# Nanobody design against a MoaD/ThiS family protein

The target is a bacterial MoaD/ThiS family protein, possibly one domain of a longer chain.

Target sequence: MMARVEVQLPSVFTPIVAGRLAFALEAESLRAAWQALRRERPEVGLHLFDENGELRRHVLCFHNDRNSRWLQGGDAPLRDGDTLLFMQAVSGG

Starting nanobody: QVQLQESGGGLVQAGGSLRLSCAASGNTSSITAMGWYRQAPGKEREFVAGILDGYPAYADSVKGRFTISRDNAKNTVYLQMNSLKPEDTAVYYCAAWLRLSLARYWGQGTQVTVSS

The two are predicted to dock like this:
Amino acid sequence: MMARVEVQLPSVFTPIVAGRLAFALEAESLRAAWQALRRERPEVGLHLFDENGELRRHVLCFHNDRNSRWLQGGDAPLRDGDTLLFMQAVSGG
Amino acid sequence: QVQLQESGGGLVQAGGSLRLSCAASGNTSSITAMGWYRQAPGKEREFVAGILDGYPAYADSVKGRFTISRDNAKNTVYLQMNSLKPEDTAVYYCAAWLRLSLARYWGQGTQVTVSS
Repeated sequence: MMARVEVQLPSVFTPIVAGRLAFALEAESLRAAWQALRRERPEVGLHLFDENGELRRHVLCFHNDRNSRWLQGGDAPLRDGDTLLFMQAVSGG
Repeated sequence: QVQLQESGGGLVQAGGSLRLSCAASGNTSSITAMGWYRQAPGKEREFVAGILDGYPAYADSVKGRFTISRDNAKNTVYLQMNSLKPEDTAVYYCAAWLRLSLARYWGQGTQVTVSS
């Protein structure tokens, strides 16, 4: 069953999404949501994911309050109203 | 600043191929990703393909037909367009994203026309 979740992007994405930093997405699981994002918003996906659909080294994704990198098995089911918050970790220049 | 120069556009029959090139000059060390957008008359400019650290991304409408590649030594991005369709007709714009802000620089555009 598909869940309707809210994606939230960091403010650095403002030029890419014309200021629309939050939007809805439908998917069954966290990993399916990442693939849907890559498919439906490929210019957003370019900056979040690598060739294999994994998060880029400096990108974080929180499913509600939980960092996706801490999930057992690397995936989780989604429920209506869940939030996927993407963040970019600060890196030294 | 960054300057982008496209080449390779033209008129081609449906089913044919074209290869677009885009060379970046100026402060190219500030560029993180390069890519291509297109704009048909009366439509919004739309994403076609991009490449970041060797990782390509494609719009669904071109996946399997177009291939993006980048020569970092030449600061040049390429778009190999195969199996062209009339709906691919557009002005193709090169884009480069800045590392820190993700602001985009744009090229002047090159016309691609696919006749049936």

Every structure and every binding effect described here was computed, not measured in a laboratory. Residues are numbered sequentially along each chain as shown.

## CDR2 beside target L46 and R56

Step 1 took the starting nanobody as the working design and made one mutation in CDR2, L52->E. The interaction made by the L52->E variant was predicted to lose strength against the working design. L52 had rested on target L46 and R56. E52 kept both contacts and added a salt bridge with R56, a hydrogen bond to H47, and a hydrogen bond from its own backbone to R56. The extra polar contacts did not pay off, perhaps because a charged side chain is a poor neighbor for the greasy L46.

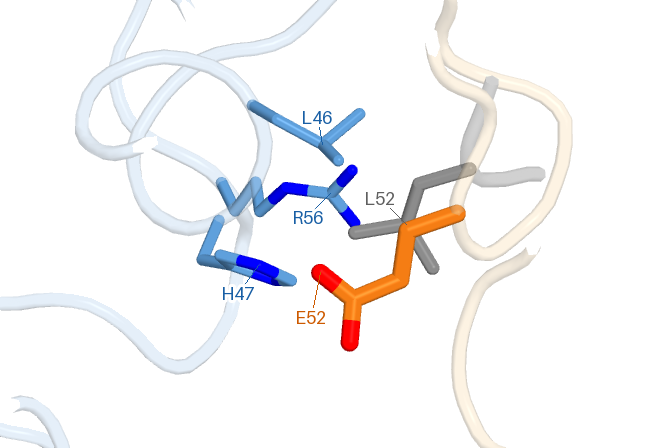
L52->E in close-up, with the old side chain gray, the new one orange, and target residues L46, H47 and R56 blue. Throughout, dashed lines are the polar contacts of just the one model drawn; the text follows the consensus of the predictions, so the two can differ.

Step 2 combined I51->V and A57->I in CDR2 with A103->I in CDR3. Together, I51->V, A57->I and A103->I were predicted to make the binder bind the target worse. V51 grazed target L46 just as I51 had. I57 spread from L46 onto R38, P42 and G45, while I103 lost the slight touch that A103 had made on P15. Elsewhere, the binder's L52 came away from L46 and W97 lost its hydrogen bond to H47. The bulkier I57 may have disturbed its neighbors, but the three mutations were not separated.

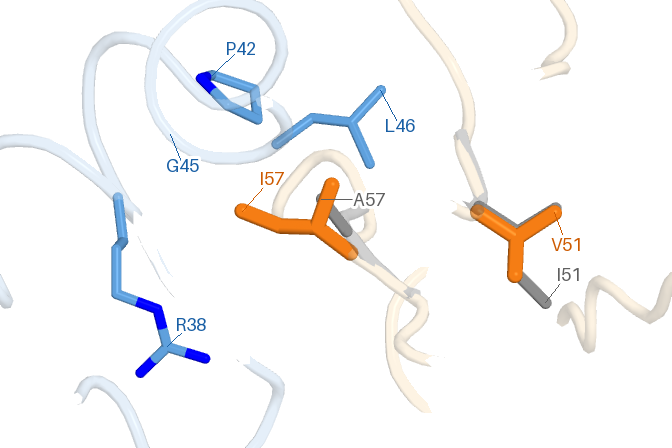
A57->I and I51->V in close-up, with target residues R38, P42, G45 and L46.

Step 3 tested A57->Y alone, at the same CDR2 position. It was the A57->Y variant whose binding was assessed here, and that binding was predicted to be much weaker than that of the working design. Y57 gained a good deal locally: contact with target R38, P42, G45 and L46, and hydrogen bonds to R38 and to the backbone of G45. Binder T32 also gained a hydrogen bond to R56, and A33 a contact with L46. Against that, Y55 lost D50, both W97 and L102 lost I16, and D53 came close to the like-charged E51. A plausible reading is that a side chain this large displaced better contacts.

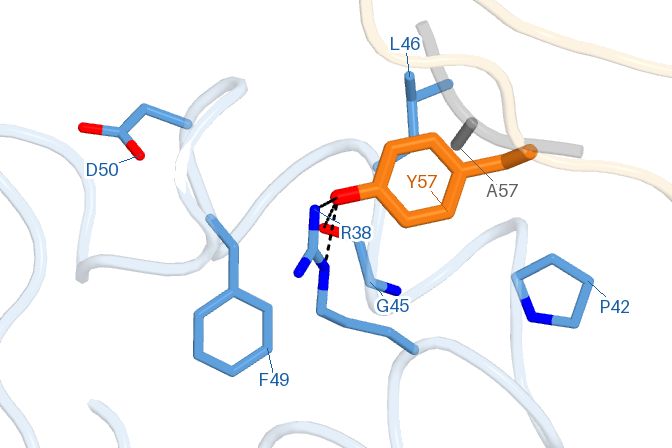
A57->Y in close-up, with target residues R38, P42, G45, L46, F49 and D50.

Step 4 made the mutation A59->W, also in CDR2. The interaction made by the A59->W variant was predicted to lose strength against the working design. A59 had only brushed target P42, whereas W59 lay firmly against it. The recorded contacts therefore do not explain the loss. The sheer size of tryptophan may have cost more than the proline contact returned.

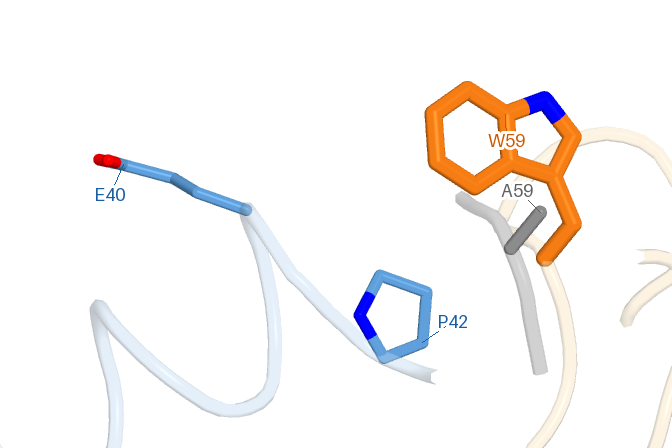
A59->W in close-up, with target residues E40 and P42.

## CDR2 and CDR3 on the target helices

Step 5 joined two CDR2 mutations, L52->I and Y55->F, to L102->E in CDR3. The set of L52->I, Y55->F and L102->E was predicted to make the binder bind the target much worse. Before the change, L52 touched target L46 and R56, Y55 touched D50 and E51, and L102 sat among V12, F13, I16 and H47. The model could not place the new side chains reliably, so their contacts cannot be described. Putting a negative charge among V12, F13 and I16 is a likely contributor, though the step did not isolate it.

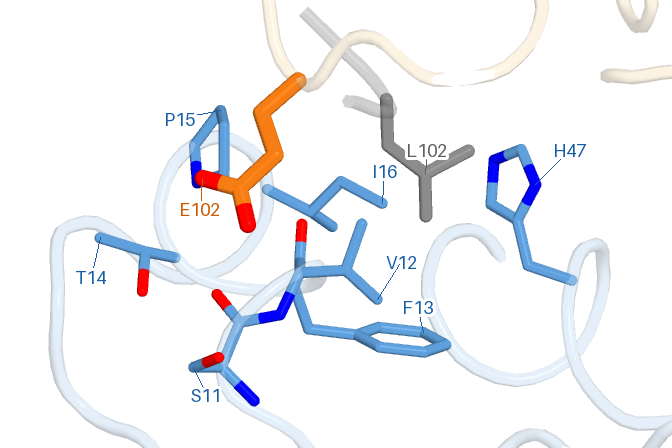
L102->E in close-up, the variant laid onto the earlier design's pose, with target residues S11, V12, F13, T14, P15, I16 and H47.

## The CDR2 tip at target D50 and E51

Step 6 changed one residue at the tip of CDR2, Y55->T. It was the Y55->T variant whose binding was assessed here, and that binding was predicted to be stronger than that of the working design. Y55 had lain against target D50 and E51. T55 kept both contacts and added hydrogen bonds to E51 and to its backbone, while the backbone of binder L52 gained a hydrogen bond to R56. A small side chain with a hydroxyl group seems to suit this acidic loop. T55 was carried forward into the working design.

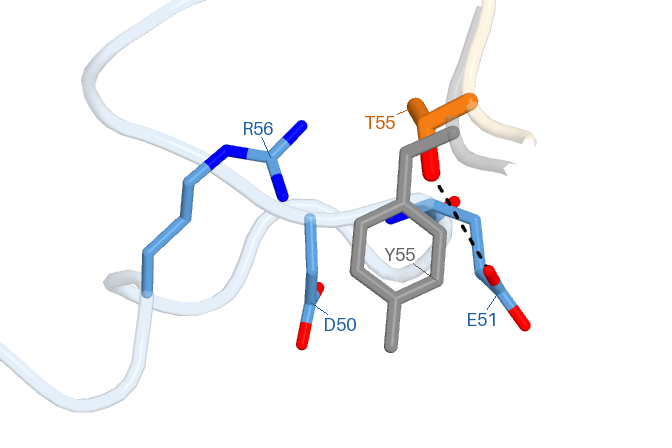
Y55->T in close-up, with target residues D50, E51 and R56.

Step 7 made the mutation G54->S, next to T55. The interaction made by the G54->S variant was predicted to keep about the same strength as the working design. Neither G54 nor S54 held any lasting contact with the target, which fits the small effect. Nearby, L52 gained contact with target H47 but lost its backbone hydrogen bond to R56. G54 stayed in the working design.

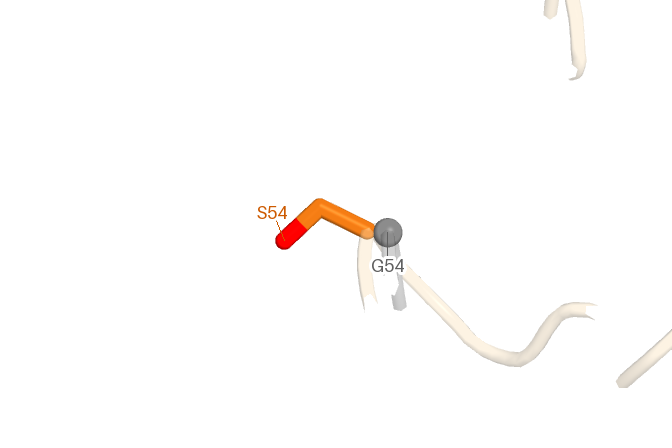
G54->S in close-up, with no target residue near enough to be drawn.

## CDR3 on the helices, and the tip and base of CDR2

Step 8 returned to CDR3 with the mutation L102->I. L102->I was predicted to make the binder bind the target worse. I102 touched the same target residues as L102 had: V12, F13, I16 and H47. The difference appeared at binder W97, which lost its contact with I16 and its hydrogen bond to H47. Isoleucine is as greasy as leucine but differently shaped, so shape may matter here as well as polarity.

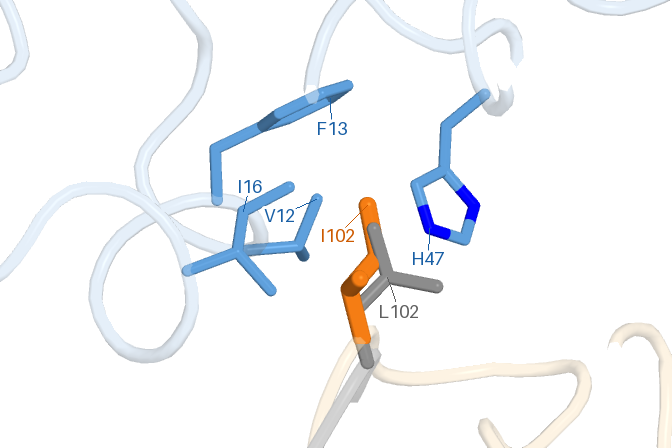
L102->I in close-up, with target residues V12, F13, I16 and H47.

Step 9 tested T55->K at the CDR2 tip. It was the T55->K variant whose binding was assessed here, and that binding was predicted to be weaker than that of the working design. K55 still lay against target D50 and E51, but both of T55's hydrogen bonds, to E51 and to its backbone, were gone. Binder L52 gained contact with H47. A positive charge beside two acids looks attractive on paper, yet it apparently did not make up for the lost hydrogen bonds.

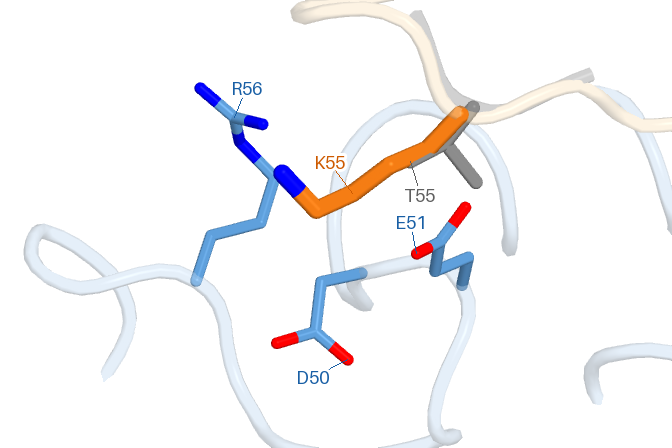
T55->K in close-up, with target residues D50, E51 and R56.

Step 10 made the mutation G50->V at the base of CDR2. The interaction made by the G50->V variant was predicted to lose much of its strength against the working design. G50 had touched target L46 only lightly. V50 could not be placed with confidence, so no new contacts can be named. Glycine has no side chain, and there may simply be no room for one here.

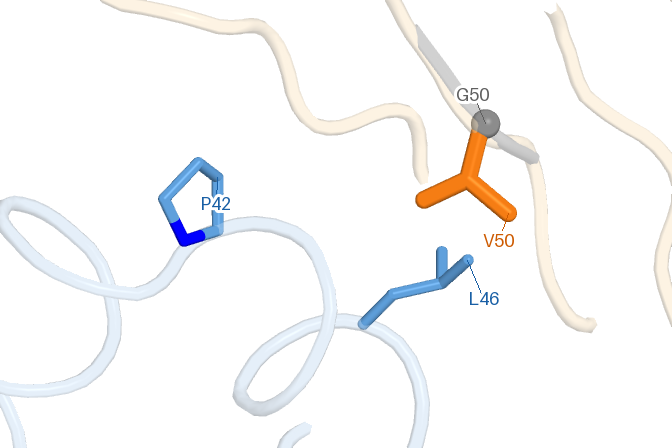
G50->V in close-up, the variant laid onto the earlier design's pose, with target residues P42 and L46.

Step 11 made the mutation R104->S near the end of CDR3. R104->S was predicted to make the binder bind the target about as well as before. R104 had formed a salt bridge with target E43 and a hydrogen bond to the backbone of P15, and S104 kept neither. Binder Y37 also lost its hydrogen bond to E43 and its contact there, and W97 lost L46. The contacts do not explain why so many losses cost so little. R104 stayed in the working design.

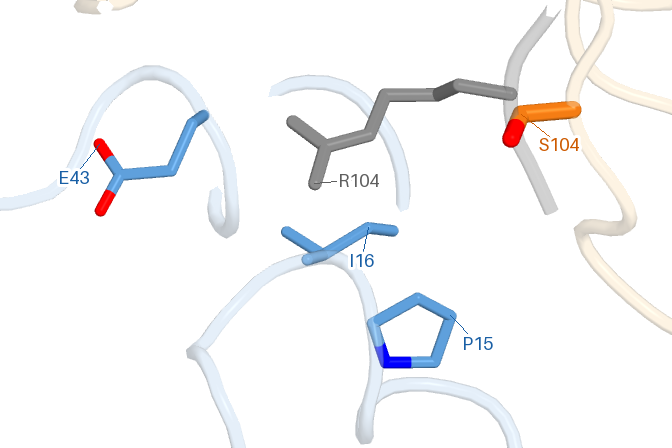
R104->S in close-up, with target residues P15, I16 and E43.

Step 12 went back to the base of CDR2 with the mutation G50->Y. It was the G50->Y variant whose binding was assessed here, and that binding was predicted to be much weaker than that of the working design. The light touch of G50 on target L46 gave way to a tyrosine whose position the model left unsettled. Size is again the simplest explanation, since tyrosine is far bulkier than glycine.

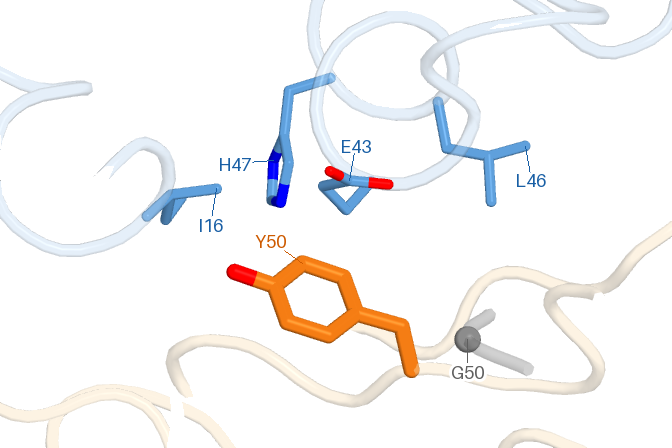
G50->Y in close-up, with target residues I16, E43, L46 and H47.

## CDR2 and CDR3 side by side

Step 13 combined three CDR2 mutations, I51->V, L52->G and T55->W. The interaction made by the I51->V, L52->G, T55->W variant was predicted to lose much of its strength against the working design. G52 only skimmed target L46 and gave up R56 entirely. W55 kept E51 and the hydrogen bond to its backbone, but lost D50 and the other hydrogen bond to E51. V51 changed nothing at L46. Binder A57 lost L46 and L102 lost V12, while T32 gained a hydrogen bond to R56 and A33 a contact with L46. Removing the greasy side chain at 52 probably hurt, but its share is unknown.

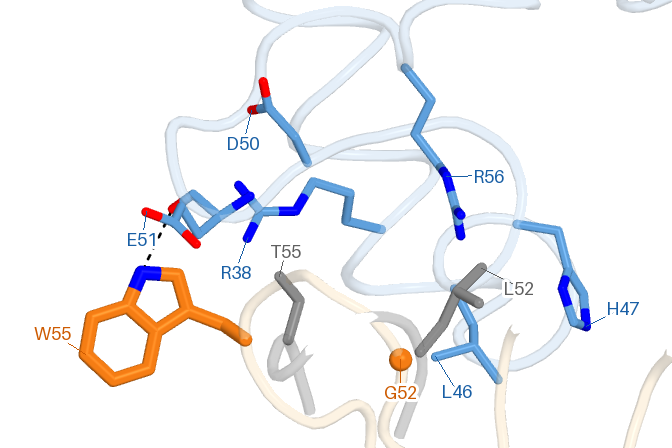
T55->W and L52->G in close-up, with target residues R38, L46, H47, D50, E51 and R56.

Step 14 paired P56->K in CDR2 with L98->V and L100->G in CDR3. Together, P56->K, L98->V and L100->G were predicted to make the binder bind the target better. None of the three new residues held a lasting contact with the target; before the change, only L100 had come near it, lightly touching V12. Other contacts were lost: the salt bridge between binder D53 and target R56, and W97's contact with L46 and hydrogen bond to H47. The contacts do not explain the gain, and no single mutation can be credited. All three were carried forward.

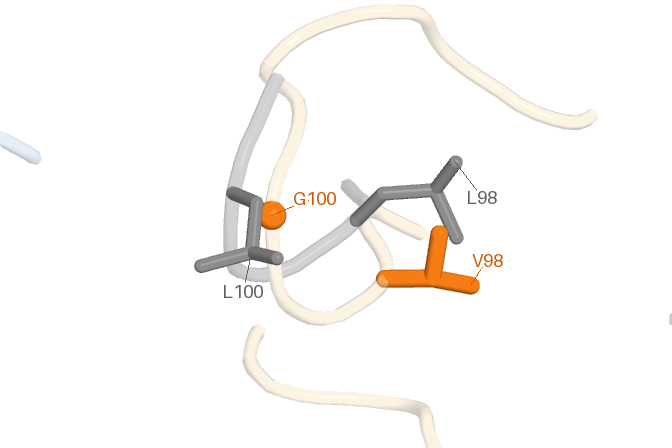
L100->G and L98->V in close-up, with no target residue near enough to be drawn.

Step 15 combined L52->D and T55->R in CDR2 with A103->S in CDR3. It was the L52->D, T55->R, A103->S variant whose binding was assessed here, and that binding was predicted to be much weaker than that of the working design. L52 had covered target L46, H47 and R56, T55 had held D50 and E51, and A103 had rested on P15. None of the replacements could be placed reliably. Charge in place of the greasy L52 may have contributed, but the three effects cannot be told apart.

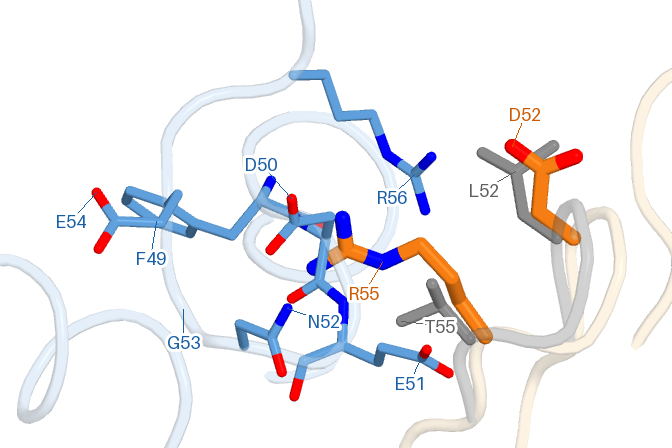
T55->R and L52->D in close-up, the variant laid onto the earlier design's pose, with target residues F49, D50, E51, N52, G53, E54 and R56.

Step 16 kept T55->R but joined it to I51->W in CDR2 and A103->Y in CDR3. The interaction made by the I51->W, T55->R, A103->Y variant was predicted to lose much of its strength against the working design. I51 had just reached target L46, T55 had bonded to the backbone of E51, and A103 had sat on P15. The model again gave no dependable position for the new residues. All three side chains were larger than those they replaced, so crowding is a reasonable suspicion.

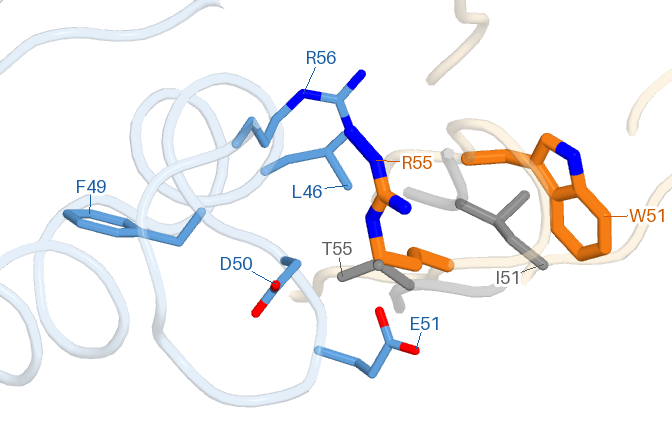
T55->R and I51->W in close-up, with target residues L46, F49, D50, E51 and R56.

Step 17 combined A57->G in CDR2 with L102->Y and R104->N in CDR3. The set of A57->G, L102->Y and R104->N was predicted to make the binder bind the target much worse. Y102 touched S11 and V12 but gave up F13, I16 and H47. G57 lost P42 and kept only a faint touch on L46. N104 lost the salt bridge with E43 and the hydrogen bond to the backbone of P15. Binder Y37 also let go of E43, and A103 of P15. The retreat of residue 102 from the greasy helix surface probably mattered, though it was not tested alone.

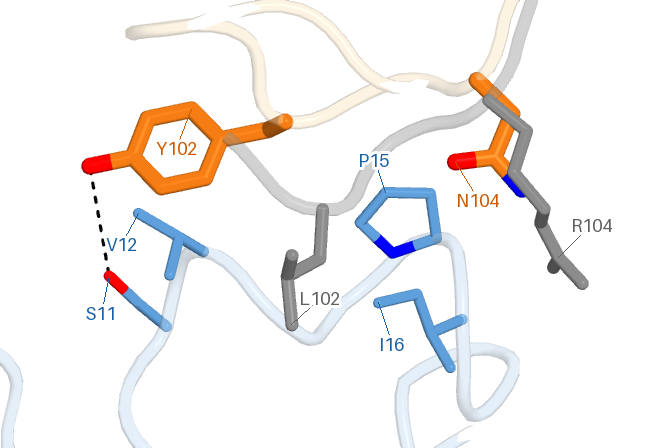
L102->Y and R104->N in close-up, the old binder laid onto the new pose, with target residues S11, V12, P15 and I16.

## CDR1 and CDR2 near the helix

Step 18 joined A33->K in CDR1 to G54->S and A59->S in CDR2. It was the A33->K, G54->S, A59->S variant whose binding was assessed here, and that binding was predicted to be much weaker than that of the working design. The original residues made only light contact, A33 with target H47, G54 with E51 and A59 with P42. The replacements had no reliable position. G54->S had made little difference alone in an earlier working design, so the long, charged K33 is a likelier suspect, though unproven.

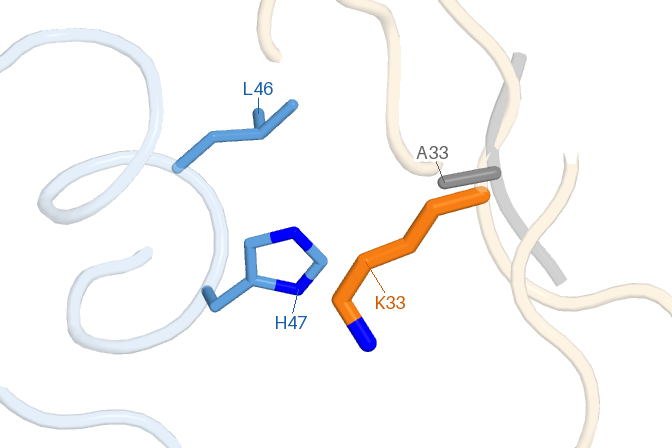
A33->K in close-up, with target residues L46 and H47.

Step 19 made the single mutation A57->R in CDR2. The interaction made by the A57->R variant was predicted to lose much of its strength against the working design. A57 had nestled against target P42 and L46, and R57 could not be placed with confidence. As with tyrosine at this position, size is the simplest explanation.

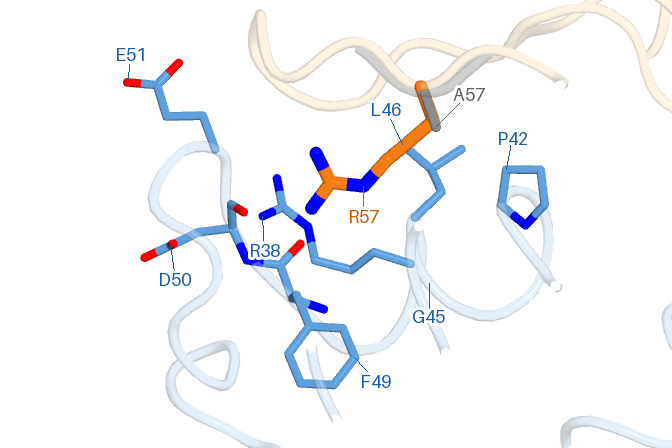
A57->R in close-up, the variant laid onto the earlier design's pose, with target residues R38, P42, G45, L46, F49, D50 and E51.

The best design overall was the one from step 14, which carries Y55->T, P56->K, L98->V and L100->G. It was predicted to bind better than the starting nanobody, with moderate confidence in its modelled interface.

Best design: QVQLQESGGGLVQAGGSLRLSCAASGNTSSITAMGWYRQAPGKEREFVAGILDGTKAYADSVKGRFTISRDNAKNTVYLQMNSLKPEDTAVYYCAAWVRGSLARYWGQGTQVTVSS

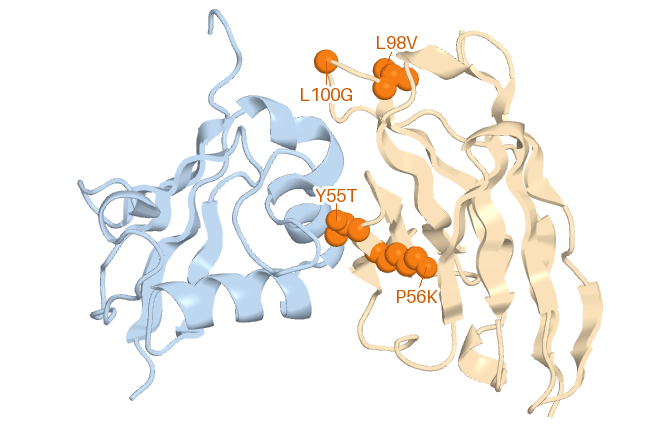
The whole final complex, target pale blue and binder pale orange, with the side chains that differ from the start as orange spheres.

## What this target wants from a binder

The predictions favor a greasy CDR3 residue, leucine at 102, against target V12, F13, I16 and H47. Isoleucine alone was worse, and glutamate and tyrosine appeared only in sets that did much worse. Leucine is also favored at 52, over L46, H47 and R56. Glutamate there was worse despite its salt bridge, while isoleucine, glycine and aspartate were tried only in company.

At 55, facing D50 and E51, a small side chain that can hydrogen-bond is favored: threonine did better than tyrosine or lysine. Alanine at 57 should stay small, since tyrosine and arginine were each much worse. Glycine at 50 should stay, and tryptophan at 59 is best avoided.

The R104 salt bridge with E43 looks less essential than it appears, because serine held its own there, although that was tested before the changes of step 14. K56, V98 and G100 are favored only as a set, for reasons the contacts do not show. Y37, F47 and W97 touch the target in the model but were never mutated, so their importance remains an open question.